# Shaping a minibinder for a hemerythrin domain-containing protein

How does a small protein cover a surface where greasy side chains lie beside charges of both signs? Burying the nonpolar groups is generally favorable, while taking water away from a charge is costly unless a partner replaces it. That is the problem posed by this mostly helical site on a hemerythrin domain-containing protein from an unclassified Phycicoccus.

Target sequence: MTRKPEGSSVLCGLHPDDVVRVLVEQHDLLRGAFALVRESTGTARAQAFSDLAHLLTLHESLEEQVLRPVTVEIGEVDVARARLSEELRAQAVLARLMDLDADSDEFDLALGQLEASVLDHAGMEEAEELPAVLAAVDEDVRRELGRAVRMARTVSS

Starting minibinder: PRERPYGPFRLSAEGRRRYIRKAGRAYRQLPTIREKRVMIRVLVKFIELNYSAEVFERLSGQIDRIVRLAAESRDFREVDRRLAALLRELLRL

The predicted pose of the binder on its target:
Amino acid sequence: MTRKPEGSSVLCGLHPDDVVRVLVEQHDLLRGAFALVRESTGTARAQAFSDLAHLLTLHESLEEQVLRPVTVEIGEVDVARARLSEELRAQAVLARLMDLDADSDEFDLALGQLEASVLDHAGMEEAEELPAVLAAVDEDVRRELGRAVRMARTVSS
Amino acid sequence: PRERPYGPFRLSAEGRRRYIRKAGRAYRQLPTIREKRVMIRVLVKFIELNYSAEVFERLSGQIDRIVRLAAESRDFREVDRRLAALLRELLRL
């Protein structure tokens, strides 16, 4: 049986420790984190943004330290370079947001810019990078990487 | 240029120490050297982001030695020992 719905279909049949599954699950967490900031105001919004910034920075660090070297090793150097470029641009927007009043119009605009960038980036990972890793890397290796990513996230929580 | 420790992870000194204690416990629980190598890379990034540039530079010799040994070693006893020493030093900060 084969299906290709969005993120949930790529996870079908993958072990919970598979790094592909772990990273796609983090993309879902980011979607929820952005929504919470958009829906919040005042102190709650500032807290939601702080939590989003923490989650995003951790997620991108794990991609850079764990996923990106694998992508390069399997020969997808241009894919890896594009994803790193996207992460650097997102980090710059995030830094700008940290200096803005969370209730300001400037914050709303930059938040929308950040969200679009991060979700497009996640989409490119799911469309190009993660399928290449799934096809090229043995399941046992992917499970080792996923356990390490999950543990690193737990330590940061 | 190196990222500053003032990013979105501006933890208190106690927050940083809590992370270091948890990271040490997590590292010891990892059953494979591949998983240990990943955790070392993640930990080094945490240090770079969450401590001052002065602290990171002071520890850079220890960090570099751990990273090189982890990349080349098939027996992690020396890596584990050196990492534990680094973590103890961080807990004093």

All structures and outcomes described here are computed by a model, and none is measured in an experiment. Each round makes substitutions in the parent, meaning the best design so far, and compares the result with it.

## 1. A26→L

What happens when A26, in the binder's first helix, grows into leucine? The variant comes out far behind in the prediction. The alanine rests against target M151, whereas with leucine the model finds no reliable placement for the binder. A likely reading is that this spot has too little room for a large, branched side chain.

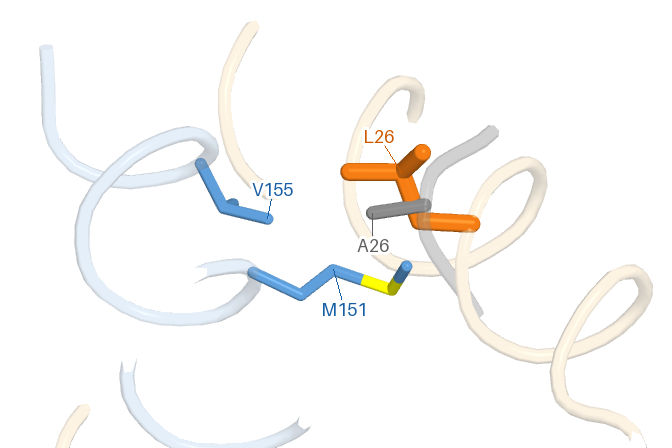
A26→L near target M151 and V155, with the old side chain gray, the new one orange and target residues blue. The close-ups each come from a single predicted structure, whose polar contacts are dashed; a bond that most other predictions lack is treated as absent in the text.

## 2. E3→L/E35→R

How does the binder fare with leucine at loop residue E3 and arginine at E35 in its second helix? The pair is computed to be strongly unfavorable. E3 has no lasting target contact, but E35 lies against target E144, R147 and A148 and forms a salt bridge with R147. The variant has no dependable pose. Repulsion between arginines is a plausible cause, though the two substitutions are not separated.

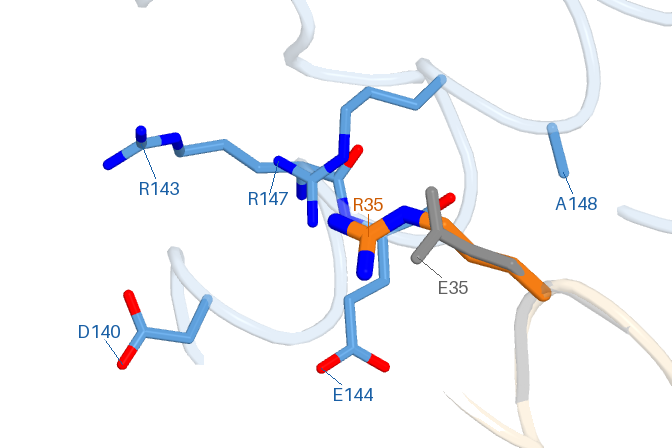
E35→R, with the variant overlaid on the parent's pose, near target E144, R147 and A148.

## 3. A26→G

What if position 26 in the first helix loses its side chain altogether? Glycine is far superior by the score, and this design becomes the parent. G26 only grazes target M151, while binder F9 loses contact with target L58 and binder V42 with target L62. These losses do not explain the gain. Taken with the leucine result, it suggests that minimal bulk lets the helix sit more comfortably, despite glycine's usual cost to helix stability.

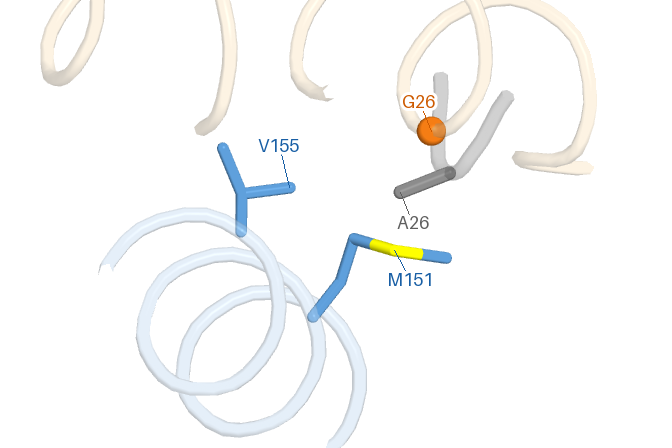
A26→G beside target M151 and V155.

## 4. P8→Y/V42→H

What comes of placing aromatic rings at loop residue P8 and second-helix residue V42? The design falls far behind in the prediction. In the parent, P8 touches target M98. Y8 instead lies against target T57, L58 and S61, hydrogen bonds to S61 and Q65, and makes a backbone hydrogen bond to H54. H42 keeps valine's contact with target A152 and adds a hydrogen bond to S156. The binder also shifts, so the new contacts may come at the expense of a better overall fit.

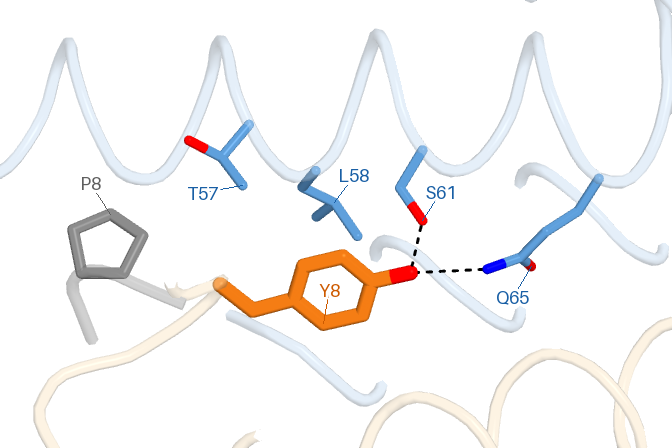
P8→Y, with the old binder overlaid on the new pose, near target T57, L58, S61 and Q65.

## 5. Y6→H

Does it matter if the binder's loop residue Y6 becomes histidine? The substitution is computed to be unfavorable. Tyrosine just brushes target T57, and the smaller histidine keeps no consistent contact, although binder V42 regains target L62. Such modest changes leave the reason unclear.

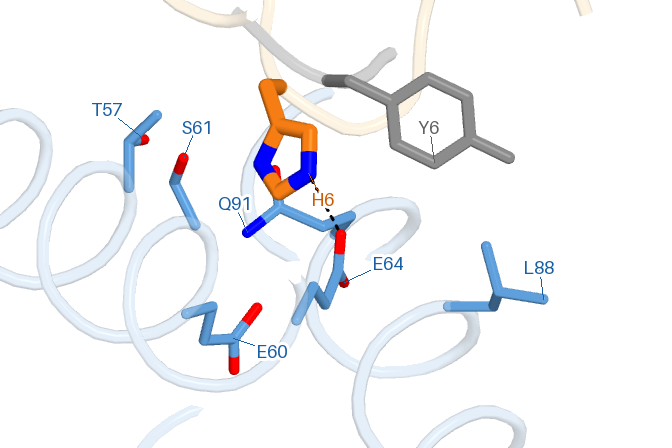
Y6→H with target residues including T57, E60, S61 and E64.

## 6. V38→A

What follows from trimming V38, in the second helix, to alanine? The variant comes out ahead in the prediction, so A38 joins G26 in the parent. Valine leans on target A148, whereas alanine meets target V66. Binder V42 also exchanges target A152 for L62, and binder P8 leaves target M98. The smaller side chain may let this helix settle toward the target's nonpolar L62 and V66, and alanine also suits a helix better than valine does.

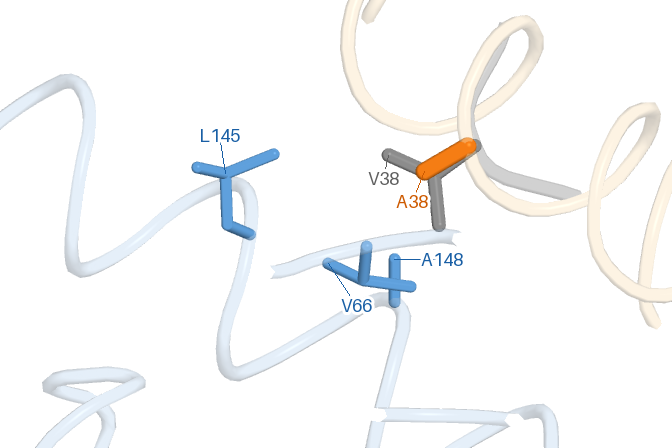
V38→A among target V66, L145 and A148.

## 7. K45→L

How does leucine compare with lysine at position 45 of the second helix? It is far inferior by the score. K45 forms a salt bridge with target E64 and lies along Q65, but the leucine variant cannot be placed with confidence. Leucine offers hydrocarbon without a charged tip, which probably makes it a poor partner for this polar patch.

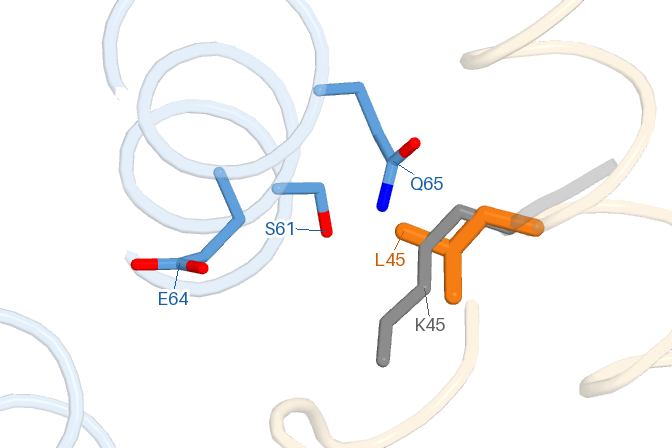
K45→L near target S61, E64 and Q65.

## 8. R34→M

What is the effect of replacing R34, in the second helix, with the long but neutral methionine? The change is computed to be highly unfavorable. Arginine stretches across target V141, E144 and L145 and pairs its charge with E144. Methionine still touches E144 and L145 but gives up both V141 and the salt bridge. A flexible nonpolar chain apparently does only part of arginine's job.

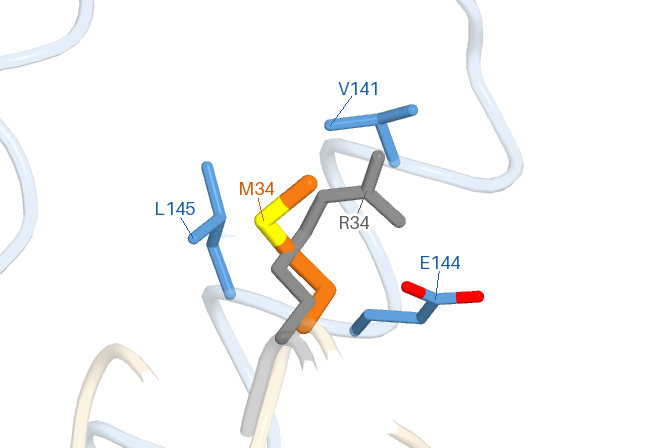
R34→M beside target V141, E144 and L145.

## 9. T32→V

Threonine and valine have nearly the same shape, so what does swapping them do in the loop between the binder's first two helices? Valine lands far behind in the prediction. T32 sits against target E144, while the variant adopts another pose, with V32 only skimming target H54. The threonine hydroxyl may support the turn into the second helix or suit its charged surroundings, though the contacts establish neither.

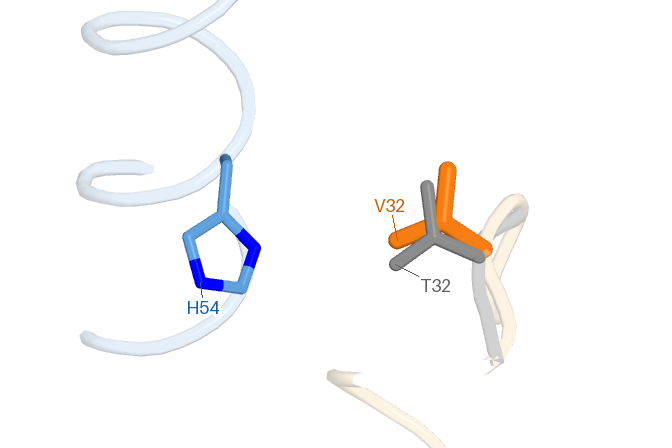
T32→V, with the old binder superimposed on the new pose, near target H54.

## 10. L30→V

And if L30, in the same loop, is shortened to valine? By the score, the result is greatly inferior. Leucine makes a nonpolar contact with target M151. With valine the binder docks differently, and the residue has only a glancing contact with target S61. Both side chains are greasy, so reach or shape is the likelier difference.

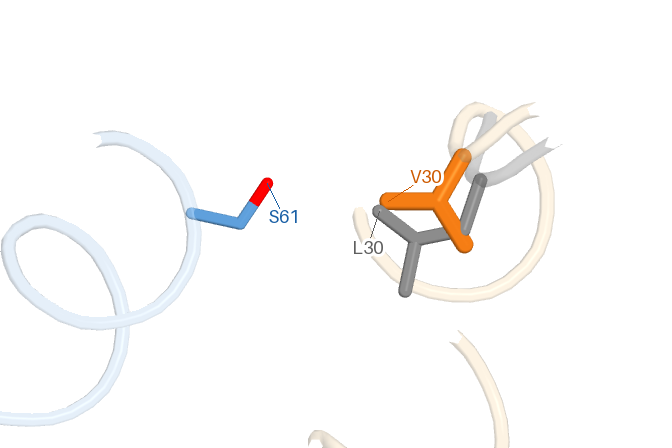
L30→V, with the old binder overlaid on the new pose, near target S61.

## 11. R41→E

What does reversing the charge at R41 in the second helix do? Glutamate is computed to be very unfavorable. Arginine hydrogen bonds to the backbone of target Q65, whereas E41 ends up against target M151 and V155 in a different arrangement of the complex. A charged glutamate cannot donate a hydrogen bond to a backbone carbonyl, so the substitution may remove an anchor.

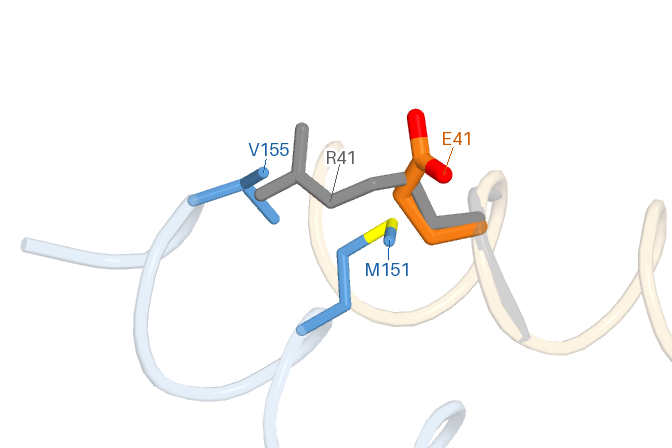
R41→E, with the old binder placed on the new pose, beside target M151 and V155.

## 12. K45→T

How does a small polar residue, threonine, fare in place of the second helix's K45? It trails the parent by a wide margin in the prediction. T45 keeps the contact with target Q65 and adds a hydrogen bond to it, but the salt bridge to E64 disappears, and binder M39 loses target V155. Since leucine also fares badly, lysine's combination of length and positive charge seems to be what counts.

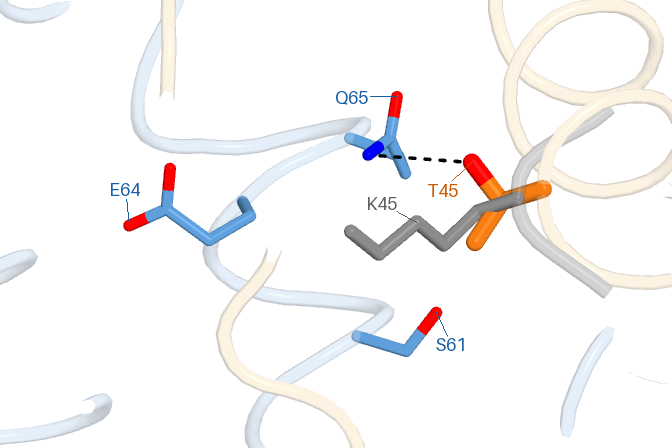
K45→T near target S61, E64 and Q65.

## 13. Y19→N

What happens when Y19, in the first helix, becomes asparagine? The design is far inferior by the score. Tyrosine covers target V155 and S156, near the end of that chain, and with asparagine no convincing pose emerges. A short amide presumably cannot replace the broad surface of the ring.

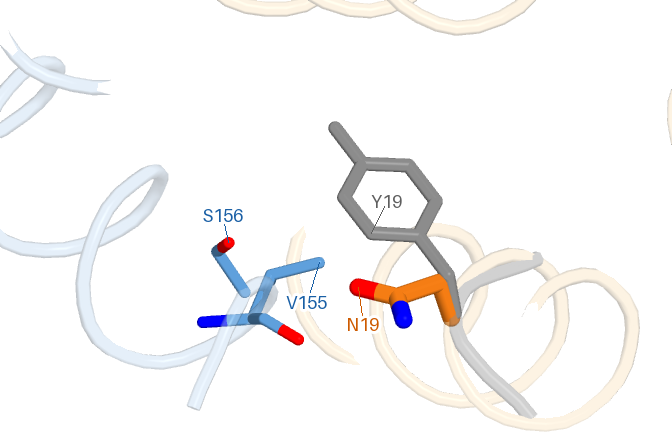
Y19→N, with the variant overlaid on the parent's pose, beside target V155 and S156.

## 14. A23→F/M39→L

What about phenylalanine at A23 in the first helix, together with leucine at M39 in the second? The combination is computed to be favorable, and both substitutions pass into the parent. A23 scarcely reaches target V155, while F23 packs against it. Position 39 keeps target A152 and trades V155 for M151. Binder V42 also recovers target A152, while binder K22 loses its hydrogen bond to the backbone of target V155. Fuller coverage of this nonpolar patch may explain the gain, but neither substitution can take the credit alone.

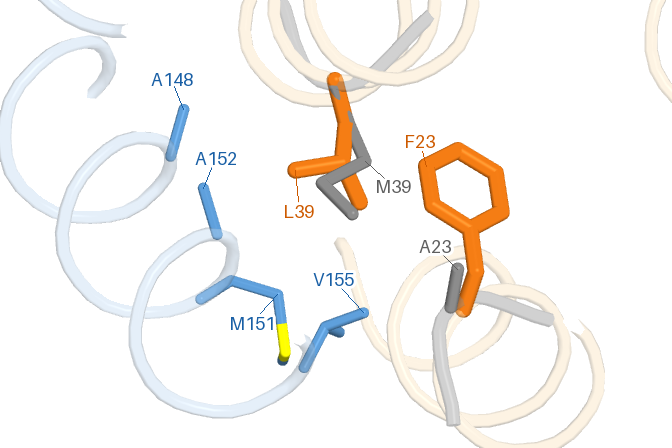
A23→F/M39→L with target A148, M151, A152 and V155.

## 15. E35→D

Does it make a difference if E35, in the second helix, keeps its charge but is shortened to aspartate? The variant comes out far behind in the prediction. Glutamate touches target E144 and forms a salt bridge with R147. Aspartate instead hydrogen bonds to target H54 and S156, with the binder lying in another orientation. It seems that the negative charge needs glutamate's reach to hold the original pairing.

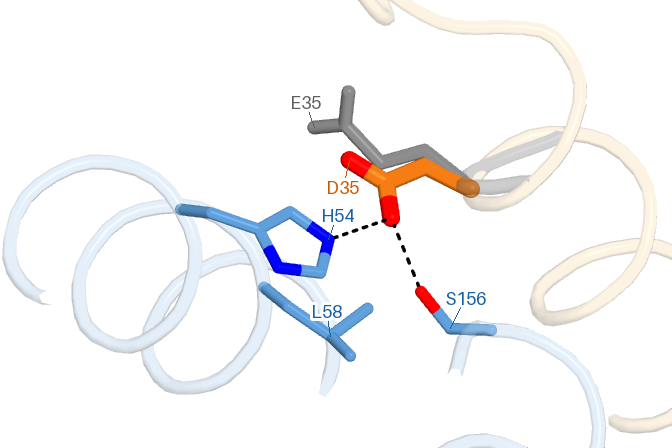
E35→D, with the old binder superimposed on the new pose, near target H54, L58 and S156.

## 16. R34→E

How does the design respond to glutamate in place of the second helix's R34? This substitution is computed to be strongly unfavorable. The parent's arginine contacts target V141 and L145 and forms a salt bridge with E144, while the variant has no trustworthy placement. Glutamate would put like charges together and, as with methionine, the loss of the positive partner for E144 probably matters.

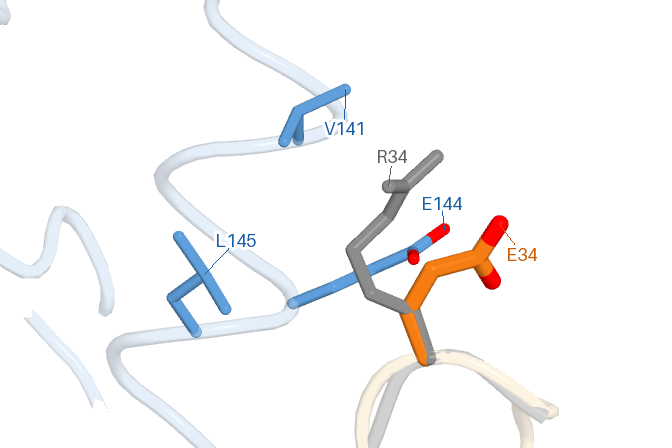
R34→E, with the variant overlaid on the parent's pose, beside target V141, E144 and L145.

## What the predictions favor

The best design carries A23→F/A26→G/V38→A/M39→L. It is far superior to the starting design by the score, and its interface is predicted with confidence.

Final sequence: PRERPYGPFRLSAEGRRRYIRKFGRGYRQLPTIREKRALIRVLVKFIELNYSAEVFERLSGQIDRIVRLAAESRDFREVDRRLAALLRELLRL

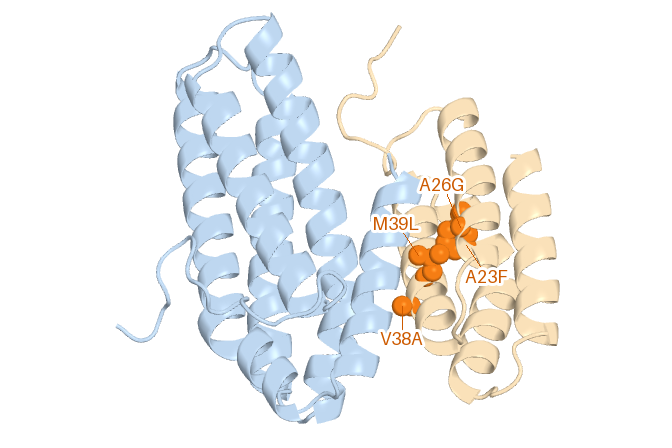
The final complex, with the target pale blue, the binder pale orange and side chains that differ from the start shown as orange spheres.

The predictions favor a binder that covers target M151, A152 and V155 with nonpolar surface. Aromatic Y19 and F23 meet target V155, L30 and L39 meet target M151, and V42 spans target L62 and A152. F23 and L39 are supported only as a pair. Alongside these, small residues are preferred at two binder positions, glycine at 26 and alanine at 38.

Around that patch, the predictions favor long charged side chains with specific partners: binder R34 with target E144, binder E35 with target R147, binder K45 with target E64, and binder R41 with the backbone of target Q65. Threonine is preferred to valine at loop position 32.

For predicted binding, the changes to avoid in the binder are added bulk at 26, shorter side chains at 19, 30 or 35, and removal or reversal of the paired charges, even when a new hydrogen bond appears in exchange.